Substitutions in a nanobody against a SnoaL-like domain-containing protein

The target is a SnoaL-like domain-containing protein: MTPKEILCQWVDAFNNADVETISELYDDNAINHQVANEPVIGKEAIKKMFEQDFSFPEMVCIVENIFEDGQWAILEWRAPLGLRGCGFFQIVNNKIIFQRGYWDKLSFLKQHNLPIE

The starting nanobody, numbered sequentially along its chain, is: EVQLVESGGGLVQPGGSLRLSCAASGFTFSKYSMSWVRQAPGKGLEWIGRIAKKGKIIYNPSLKSLVTISRDNSKNTLYLQMNSLRAEDTATYYCARLGWKDDRSDFIWGQGTTVTVSS

Structure prediction before any mutation:
Amino acid sequence: MTPKEILCQWVDAFNNADVETISELYDDNAINHQVANEPVIGKEAIKKMFEQDFSFPEMVCIVENIFEDGQWAILEWRAPLGLRGCGFFQIVNNKIIFQRGYWDKLSFLKQHNLPIE
Amino acid sequence: EVQLVESGGGLVQPGGSLRLSCAASGFTFSKYSMSWVRQAPGKGLEWIGRIAKKGKIIYNPSLKSLVTISRDNSKNTLYLQMNSLRAEDTATYYCARLGWKDDRSDFIWGQGTTVTVSS
């Protein structure tokens, strides 16, 4: 499967709040680094992160663009309340081995009525 | 043509109940996650909850005890049951569908139905 095809499966699983399906797209030792936070290392920790994320009904990924280059797929996304971001996904052997996401933490905290640290 | 039409709004007294409906057409309803969202006058959008295509429901924690979301795939209809209504529940209520095709999102909103909670 191409990196773009894996990313499309990821988006579908995300938008269905399907923790089991989305976590299986990750390599056992994958790193998910949303740069506003500390890196999350390993598939089991990433699964727990999604369990927490999917407790918010507005956690919806609206796709703006998808790009592909070699082993990489790049997602430009929007959340329904206006948050925007992008994600870089490195795919090897049909698994995500590395992911880095860029989005504004202050905007996220305000939209969810969470304390500013 | 994809359409979402909300209904069931109106004037209700505090403590009352209402059931809102969202009639869907132009797509295979059972294959999509659906959401209820509201906007109180002069305020931003507030997500009430989401029901996934497989039936899992995620509620806004602050509204969880007041609302129930359900869907009837045989009638292509999404429901929002609201109980113990308060003045702060006065808002326009929208249903929404998220889909995507190729590399673009296809996010569809209804026109909304207005609920007024007043003595």

Every structure and binding outcome here comes from computation, not experiment.

The first variant changes the binder by I58->L and Y59->N in CDR2 and F107->Q in CDR3. In the starting design, our initial reference, I58 rests against target F54, S55, F56 and P57, Y59 grazes target S55 and P57, and F107 lies on target I62. The variant is predicted to bind far more weakly. It cannot be placed reliably on the target, so its contacts are unknown. Reshaping one hydrophobic side chain and making another polar could both be costly, but their effects cannot be separated.

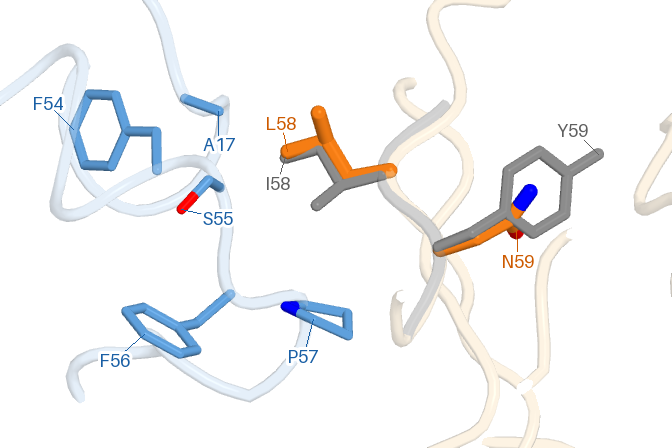
I58->L and Y59->N are overlaid on the reference pose near target A17 and F54 to P57, with old side chains gray, new ones orange and target residues blue. In every panel, a dashed line is a polar contact in that particular model; the discussion ignores those that don't recur across predictions.

The next variant pairs S33->T in CDR1 with W100->Q in CDR3. Binder S33 hydrogen-bonds to target N16, while W100 lies against target C8 and I66. This variant ranks far worse, and no dependable pose emerges. Glutamine lacks the broad ring surface of tryptophan, a plausible loss, although threonine may contribute too.

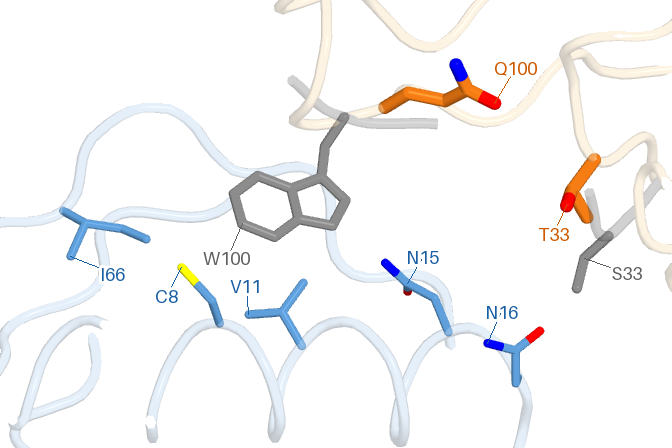
W100->Q and S33->T are shown with target C8, V11, N15, N16 and I66.

On its own, S33->V removes the binder hydroxyl that bonds to target N16. Predicted affinity is about the same, and serine stays. Valine rests against N16 instead, while binder I58 gains contact with target A17 and binder S105 stops packing against target V63. The hydrogen bond appears replaceable, perhaps because the new packing compensates.

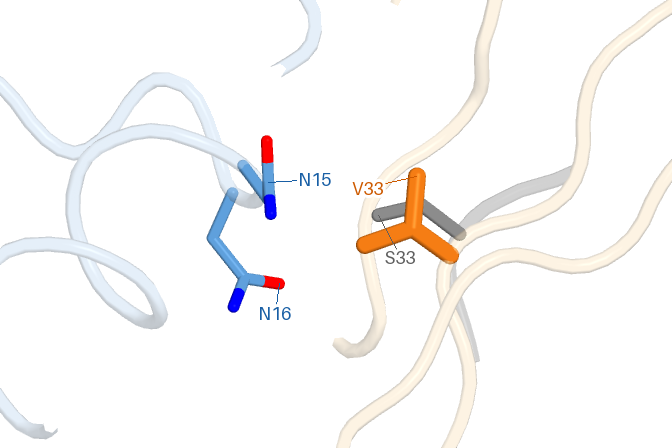
S33->V is shown beside target N15 and N16.

In CDR2, R50->G comes together with A52->S. Binder R50 lies across target P57 and V60 and hydrogen-bonds to the backbone of target M59, whereas A52 only brushes target N16. The modelled interface deteriorates sharply, leaving no trustworthy placement. Arginine offers both a long stem for packing and a tip that donates hydrogen bonds. Glycine has neither, which makes it the likelier, though unproven, cause.

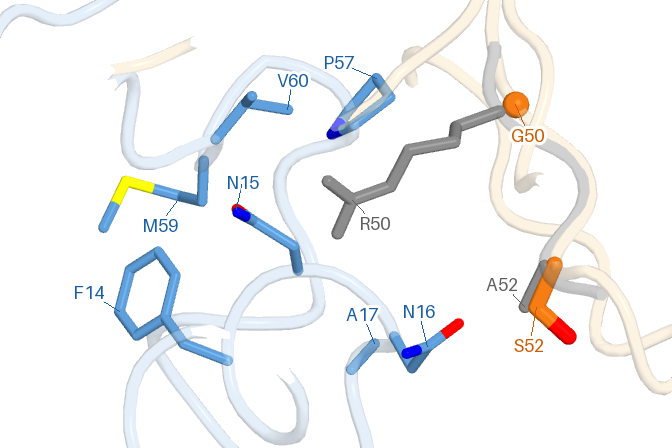
R50->G and A52->S are superimposed on the reference pose among target N15, N16, P57, M59 and V60.

Another variant combines R50->I with W100->H, replacing the binder's contacts with target P57, M59 and V60 and with target C8 and I66, respectively. It is far inferior by the score, and its pose is uncertain. Isoleucine is hydrophobic but cannot make arginine's hydrogen bond, and histidine is smaller and more polar than tryptophan. Either shortfall might matter.

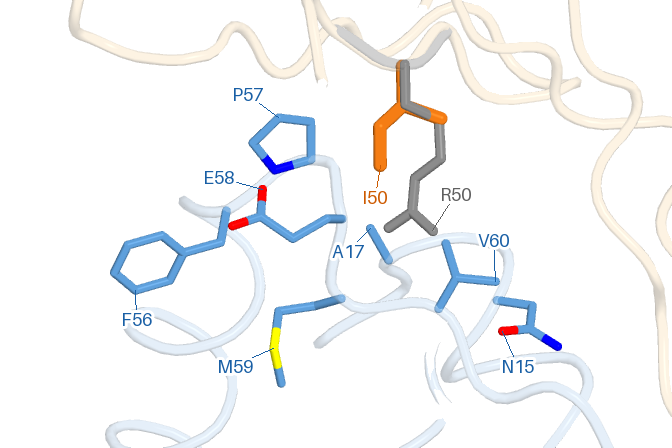
R50->I is laid onto the reference pose near target N15, A17 and F56 to V60.

The substitutions Y59->M, W100->F and S105->M are made together. Binder Y59 skims target S55 and P57, and W100 meets target C8 and I66. Binder S105 sits against target I62 and V63 and hydrogen-bonds to the V63 backbone, partly through its own backbone. Predicted affinity decreases. The new contacts cannot be read with confidence, but methionine may be too large where the two backbones approach, and the other substitutions may share the blame.

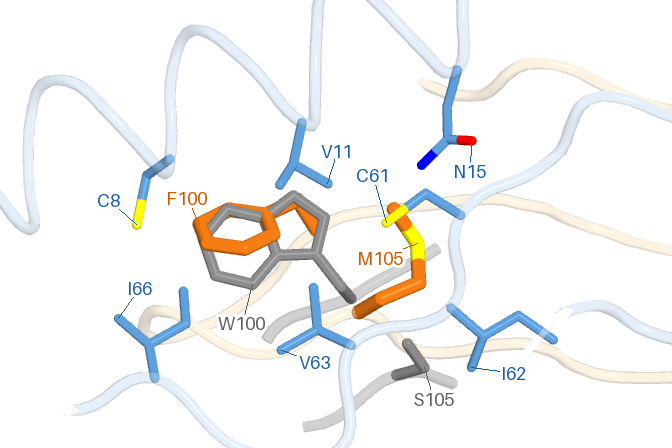
S105->M and W100->F appear with target C8, V11, I62, V63 and I66.

Next come R50->K and F107->H, changing the binder arginine on target P57, M59 and V60 and the phenylalanine on target I62. The variant ranks far worse and has no reliable pose. Keeping a positive charge and a ring is evidently not enough. Lysine may fail to reproduce arginine's hydrogen-bond geometry, or histidine may suit the nonpolar I62 poorly.

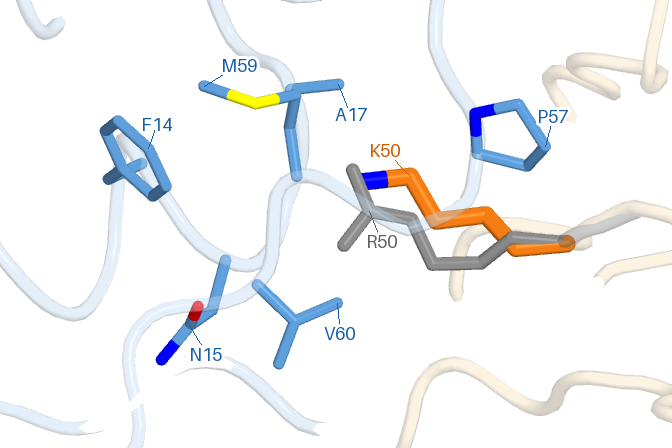
R50->K is overlaid on the reference pose with target N15, P57, M59 and V60.

A further variant carries F29->I, S33->I and D103->G. Binder F29 has no consistent target contact, S33 bonds to target N16, and D103 lightly touches target K4, V63 and I66. The ranking is essentially unchanged, so none is kept. Binder I29 also lacks a steady contact, I33 rests on target N15, and G103 grazes target V63, E64 and I66, while binder K53 loses its packing against target N16. Unless opposing effects cancel, none of the replaced side chains is essential.

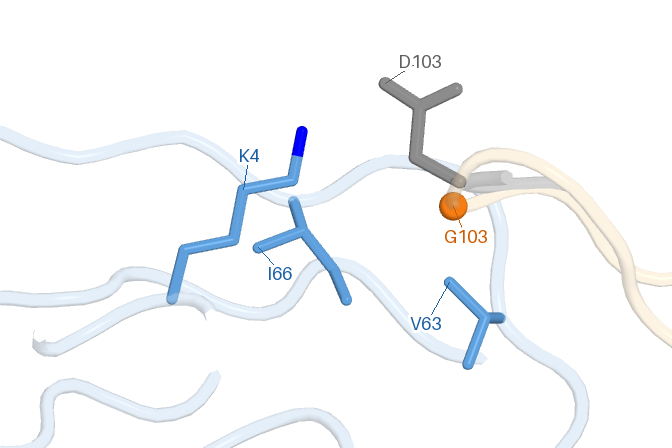
D103->G is shown near target K4, V63 and I66.

The pair I58->K and S105->G alters the binder residues lying against target F54 to P57 and against target I62 and V63. The variant is predicted to bind more weakly, with no well-defined pose. Lysine would bring a charge to a largely nonpolar patch, and glycine would remove a hydroxyl and loosen the backbone. Both are reasonable suspects.

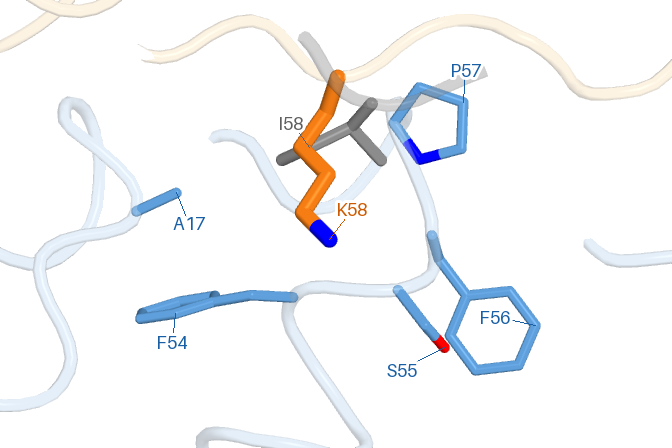
I58->K appears beside target A17 and F54 to P57.

With Y59->V and D103->Y, two lightly engaged binder residues change, the former near target S55 and P57 and the latter near target K4, V63 and I66. The modelled interface improves, and this variant becomes the reference. Binder V59 remains peripheral, but Y103 packs against target K4, C8 and I66. Binder R50 also gains a hydrogen bond to the backbone of target N15, while binder L98 loses its packing there. The tyrosine ring plausibly covers surface that aspartate hardly reaches, although this pair alone cannot establish that.

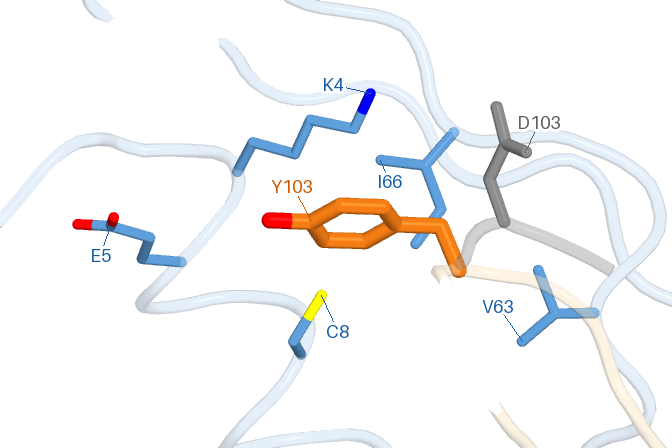
D103->Y is shown with target K4, E5, C8, V63 and I66.

On this reference, S33->Y, K56->V and Y103->V are combined. Binder S33 bonds to target N16, K56 rests on target A17 and bonds to its backbone, and Y103 covers target K4, C8 and I66. Predicted affinity decreases steeply, and the binder's placement becomes unclear. Tyrosine may be too bulky at position 33, where valine and isoleucine are tolerated, and neither new valine has the reach of the residue it replaces.

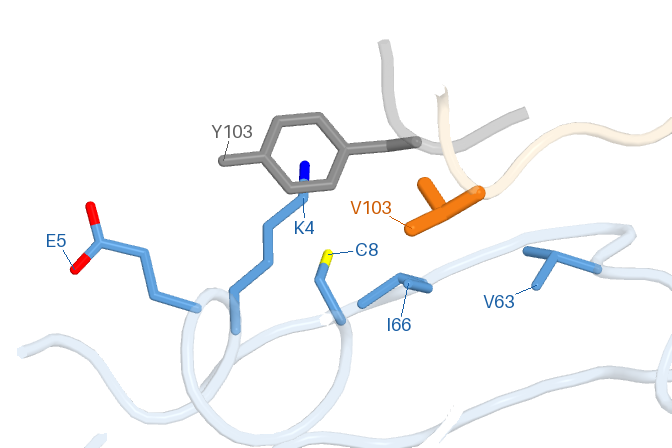
Y103->V is drawn alongside target K4, E5, C8, V63 and I66.

The single substitution Y103->G takes the binder's ring away from target K4, C8 and I66. The variant is inferior by the score. Glycine only grazes target V63. Binder L98 regains target N15, but binder S33 loses its bond to target N16 and binder K56 its packing on target A17. In this background the tyrosine helps, probably through its own packing and perhaps by steadying contacts elsewhere.

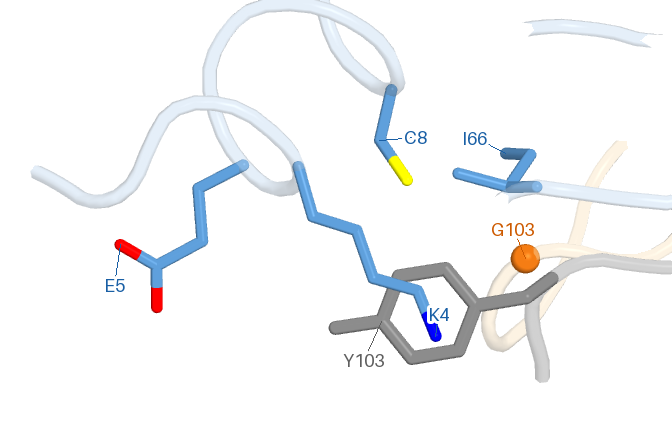
Y103->G is shown near target K4, E5, C8 and I66.

K54->N replaces a binder CDR2 lysine that forms a salt bridge with target D18. Predicted affinity hardly moves, and the reference stands. The asparagine only skims target N16 and D18, while binder L98 gains packing on target N15 and binder I58 loses it on target F54. The salt bridge seems to add little, as often happens when water competes for charged groups.

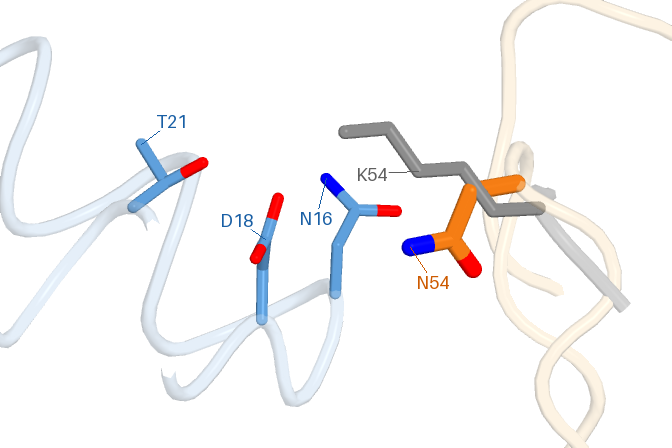
K54->N appears with target N16, D18 and T21.

The next variant contains A52->Q, K53->S and W100->N. In the reference, binder A52 and K53 both lie against target N16, K53 forms a salt bridge with target D12, and W100 now contacts target C8, V11 and V63. The variant ranks far worse, without a credible pose. Crowding at position 52, the lost charge pair and the missing aromatic ring are all possible reasons.

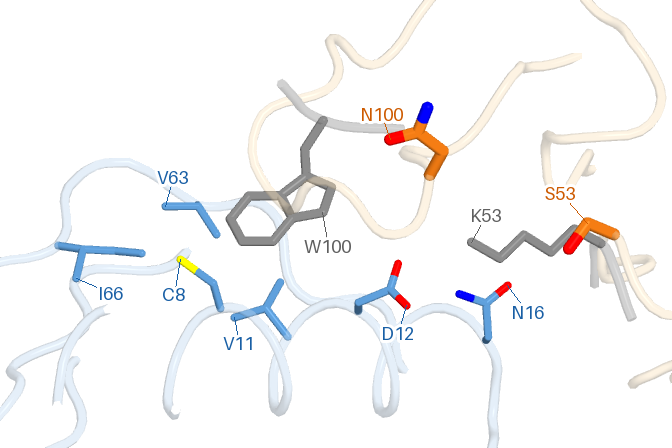
W100->N and K53->S are superimposed on the reference pose near target C8, V11, D12, N16 and V63.

I58->F changes only the binder isoleucine that rests on target F54 to P57. The modelled interface deteriorates greatly, and new contacts cannot be assigned. Since phenylalanine is also hydrophobic, this site probably selects for size and shape, and a rigid ring may not fit where isoleucine does.

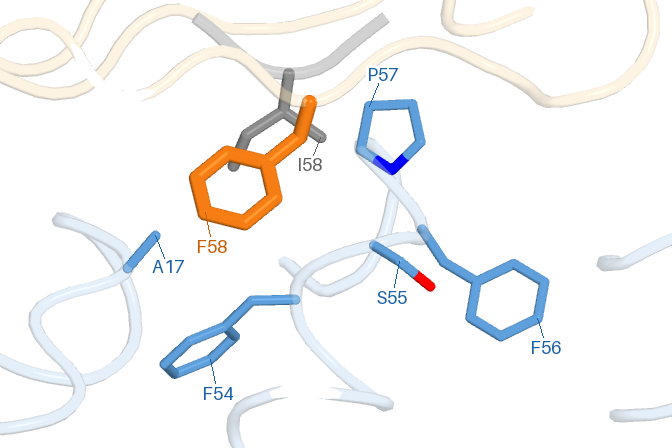
I58->F is shown with target A17, F54, S55, F56 and P57.

A52->V and W100->Y are then combined with V59->Y, which restores the starting residue. Binder A52 sits against target N16, W100 against target C8, V11 and V63, and V59 lightly against target S55 and P57. The variant is predicted to bind far more tightly and becomes the reference. Binder V52 keeps the N16 contact, Y59 stays peripheral, and Y100 trades tryptophan's packing for a hydrogen bond to target N15. Binder F107 gains target P80, while binder I58 loses target F54.

Tyrosine's hydroxyl, held at the end of a ring, may reach a partner that the glutamine, histidine, phenylalanine and asparagine tried there cannot. Valine may also fill the space beside target N16 better than alanine. Neither substitution is tested alone, so the gain belongs to the combination.

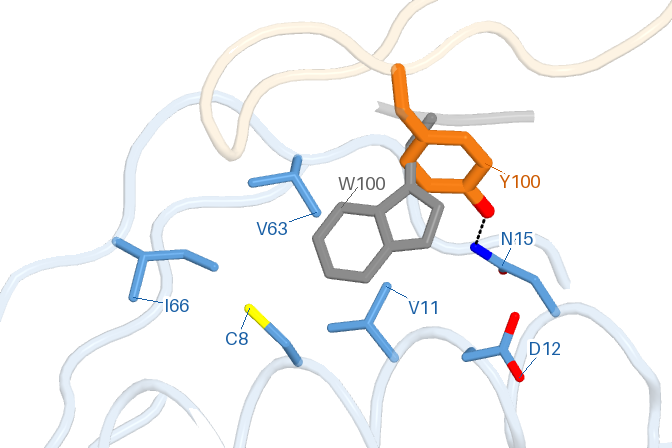
W100->Y is drawn among target C8, V11, D12, N15, V63 and I66.

Y103->G is now made in this background, where the binder tyrosine still lies on target K4, C8 and I66. Predicted affinity increases, and the variant becomes the reference. Glycine merely brushes target V63 and no contact is gained elsewhere, so the contacts do not explain the result. The same substitution ranks worse alongside binder A52, V59 and W100. Perhaps CDR3 benefits from flexibility once Y100 is present, but in any case the effect depends on the surrounding sequence.

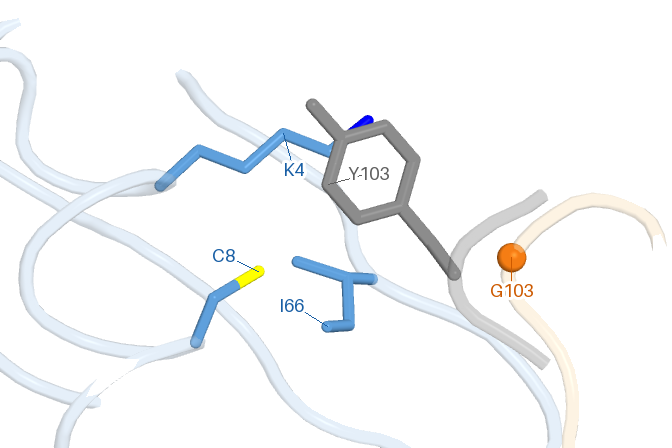
Y103->G appears beside target K4, C8 and I66.

S105->V replaces the binder serine that hydrogen-bonds to the backbone of target V63. The variant is far inferior by the score and is not kept. Valine packs against target I62, but the bonds to V63 disappear, as does the bond from binder S33 to target N16. New packing of binder L45 on target L81 and binder L98 on target N15 does not compensate. A branched side chain with no hydroxyl probably disturbs the close pairing of CDR3 with the target strand.

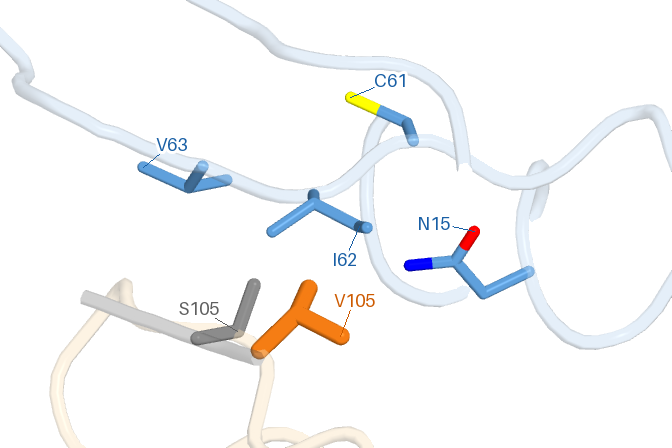
S105->V is shown with target N15, C61, I62 and V63.

The best design overall carries A52->V, W100->Y and D103->G, ranks far better than the start and has a confidently predicted interface: EVQLVESGGGLVQPGGSLRLSCAASGFTFSKYSMSWVRQAPGKGLEWIGRIVKKGKIIYNPSLKSLVTISRDNSKNTLYLQMNSLRAEDTATYYCARLGYKDGRSDFIWGQGTTVTVSS

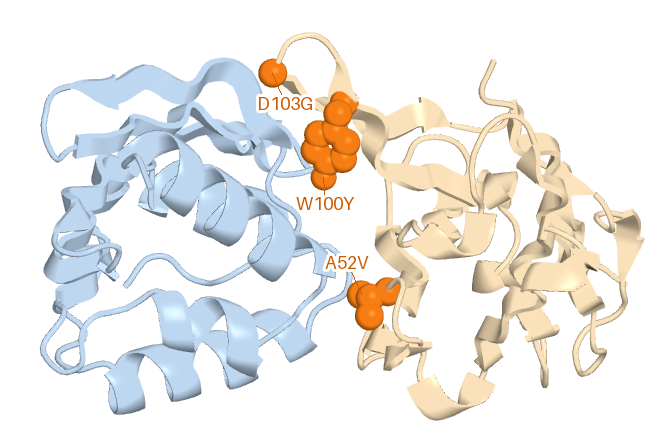
The final complex shows the target in pale blue and the binder in pale orange, with side chains that differ from the start as orange spheres.

The predictions favor a binder that combines closely fitted packing with hydrogen bonds to the target's backbone. In CDR2, that means arginine at 50, lying on target P57 and V60 and bonding to the backbones of target N15, P57 and M59, although its replacements are only tested alongside other substitutions. It also means isoleucine at 58, against target S55 to P57. In CDR3, a small serine at 105 is favored for pairing with target V63.

Around target N15 and N16, the preferred combination has binder valine at 52 and tyrosine at 100, and in that setting glycine outranks tyrosine at 103. The best model also keeps binder W47 on target P57, E58, P80 and L81, and binder F107 on target V60, I62 and P80. Salt bridges join binder K53, R104 and D106 to target D12, E64 and R78, respectively, but none of these packing or charged residues is tested alone. Binder position 33 tolerates valine or isoleucine, and position 54 tolerates asparagine.

The predictions most clearly disfavor phenylalanine at binder position 58 and valine at 105. With less certainty, they argue against replacing R50, putting a polar residue at 107, or placing a bulky one at 33 or 52.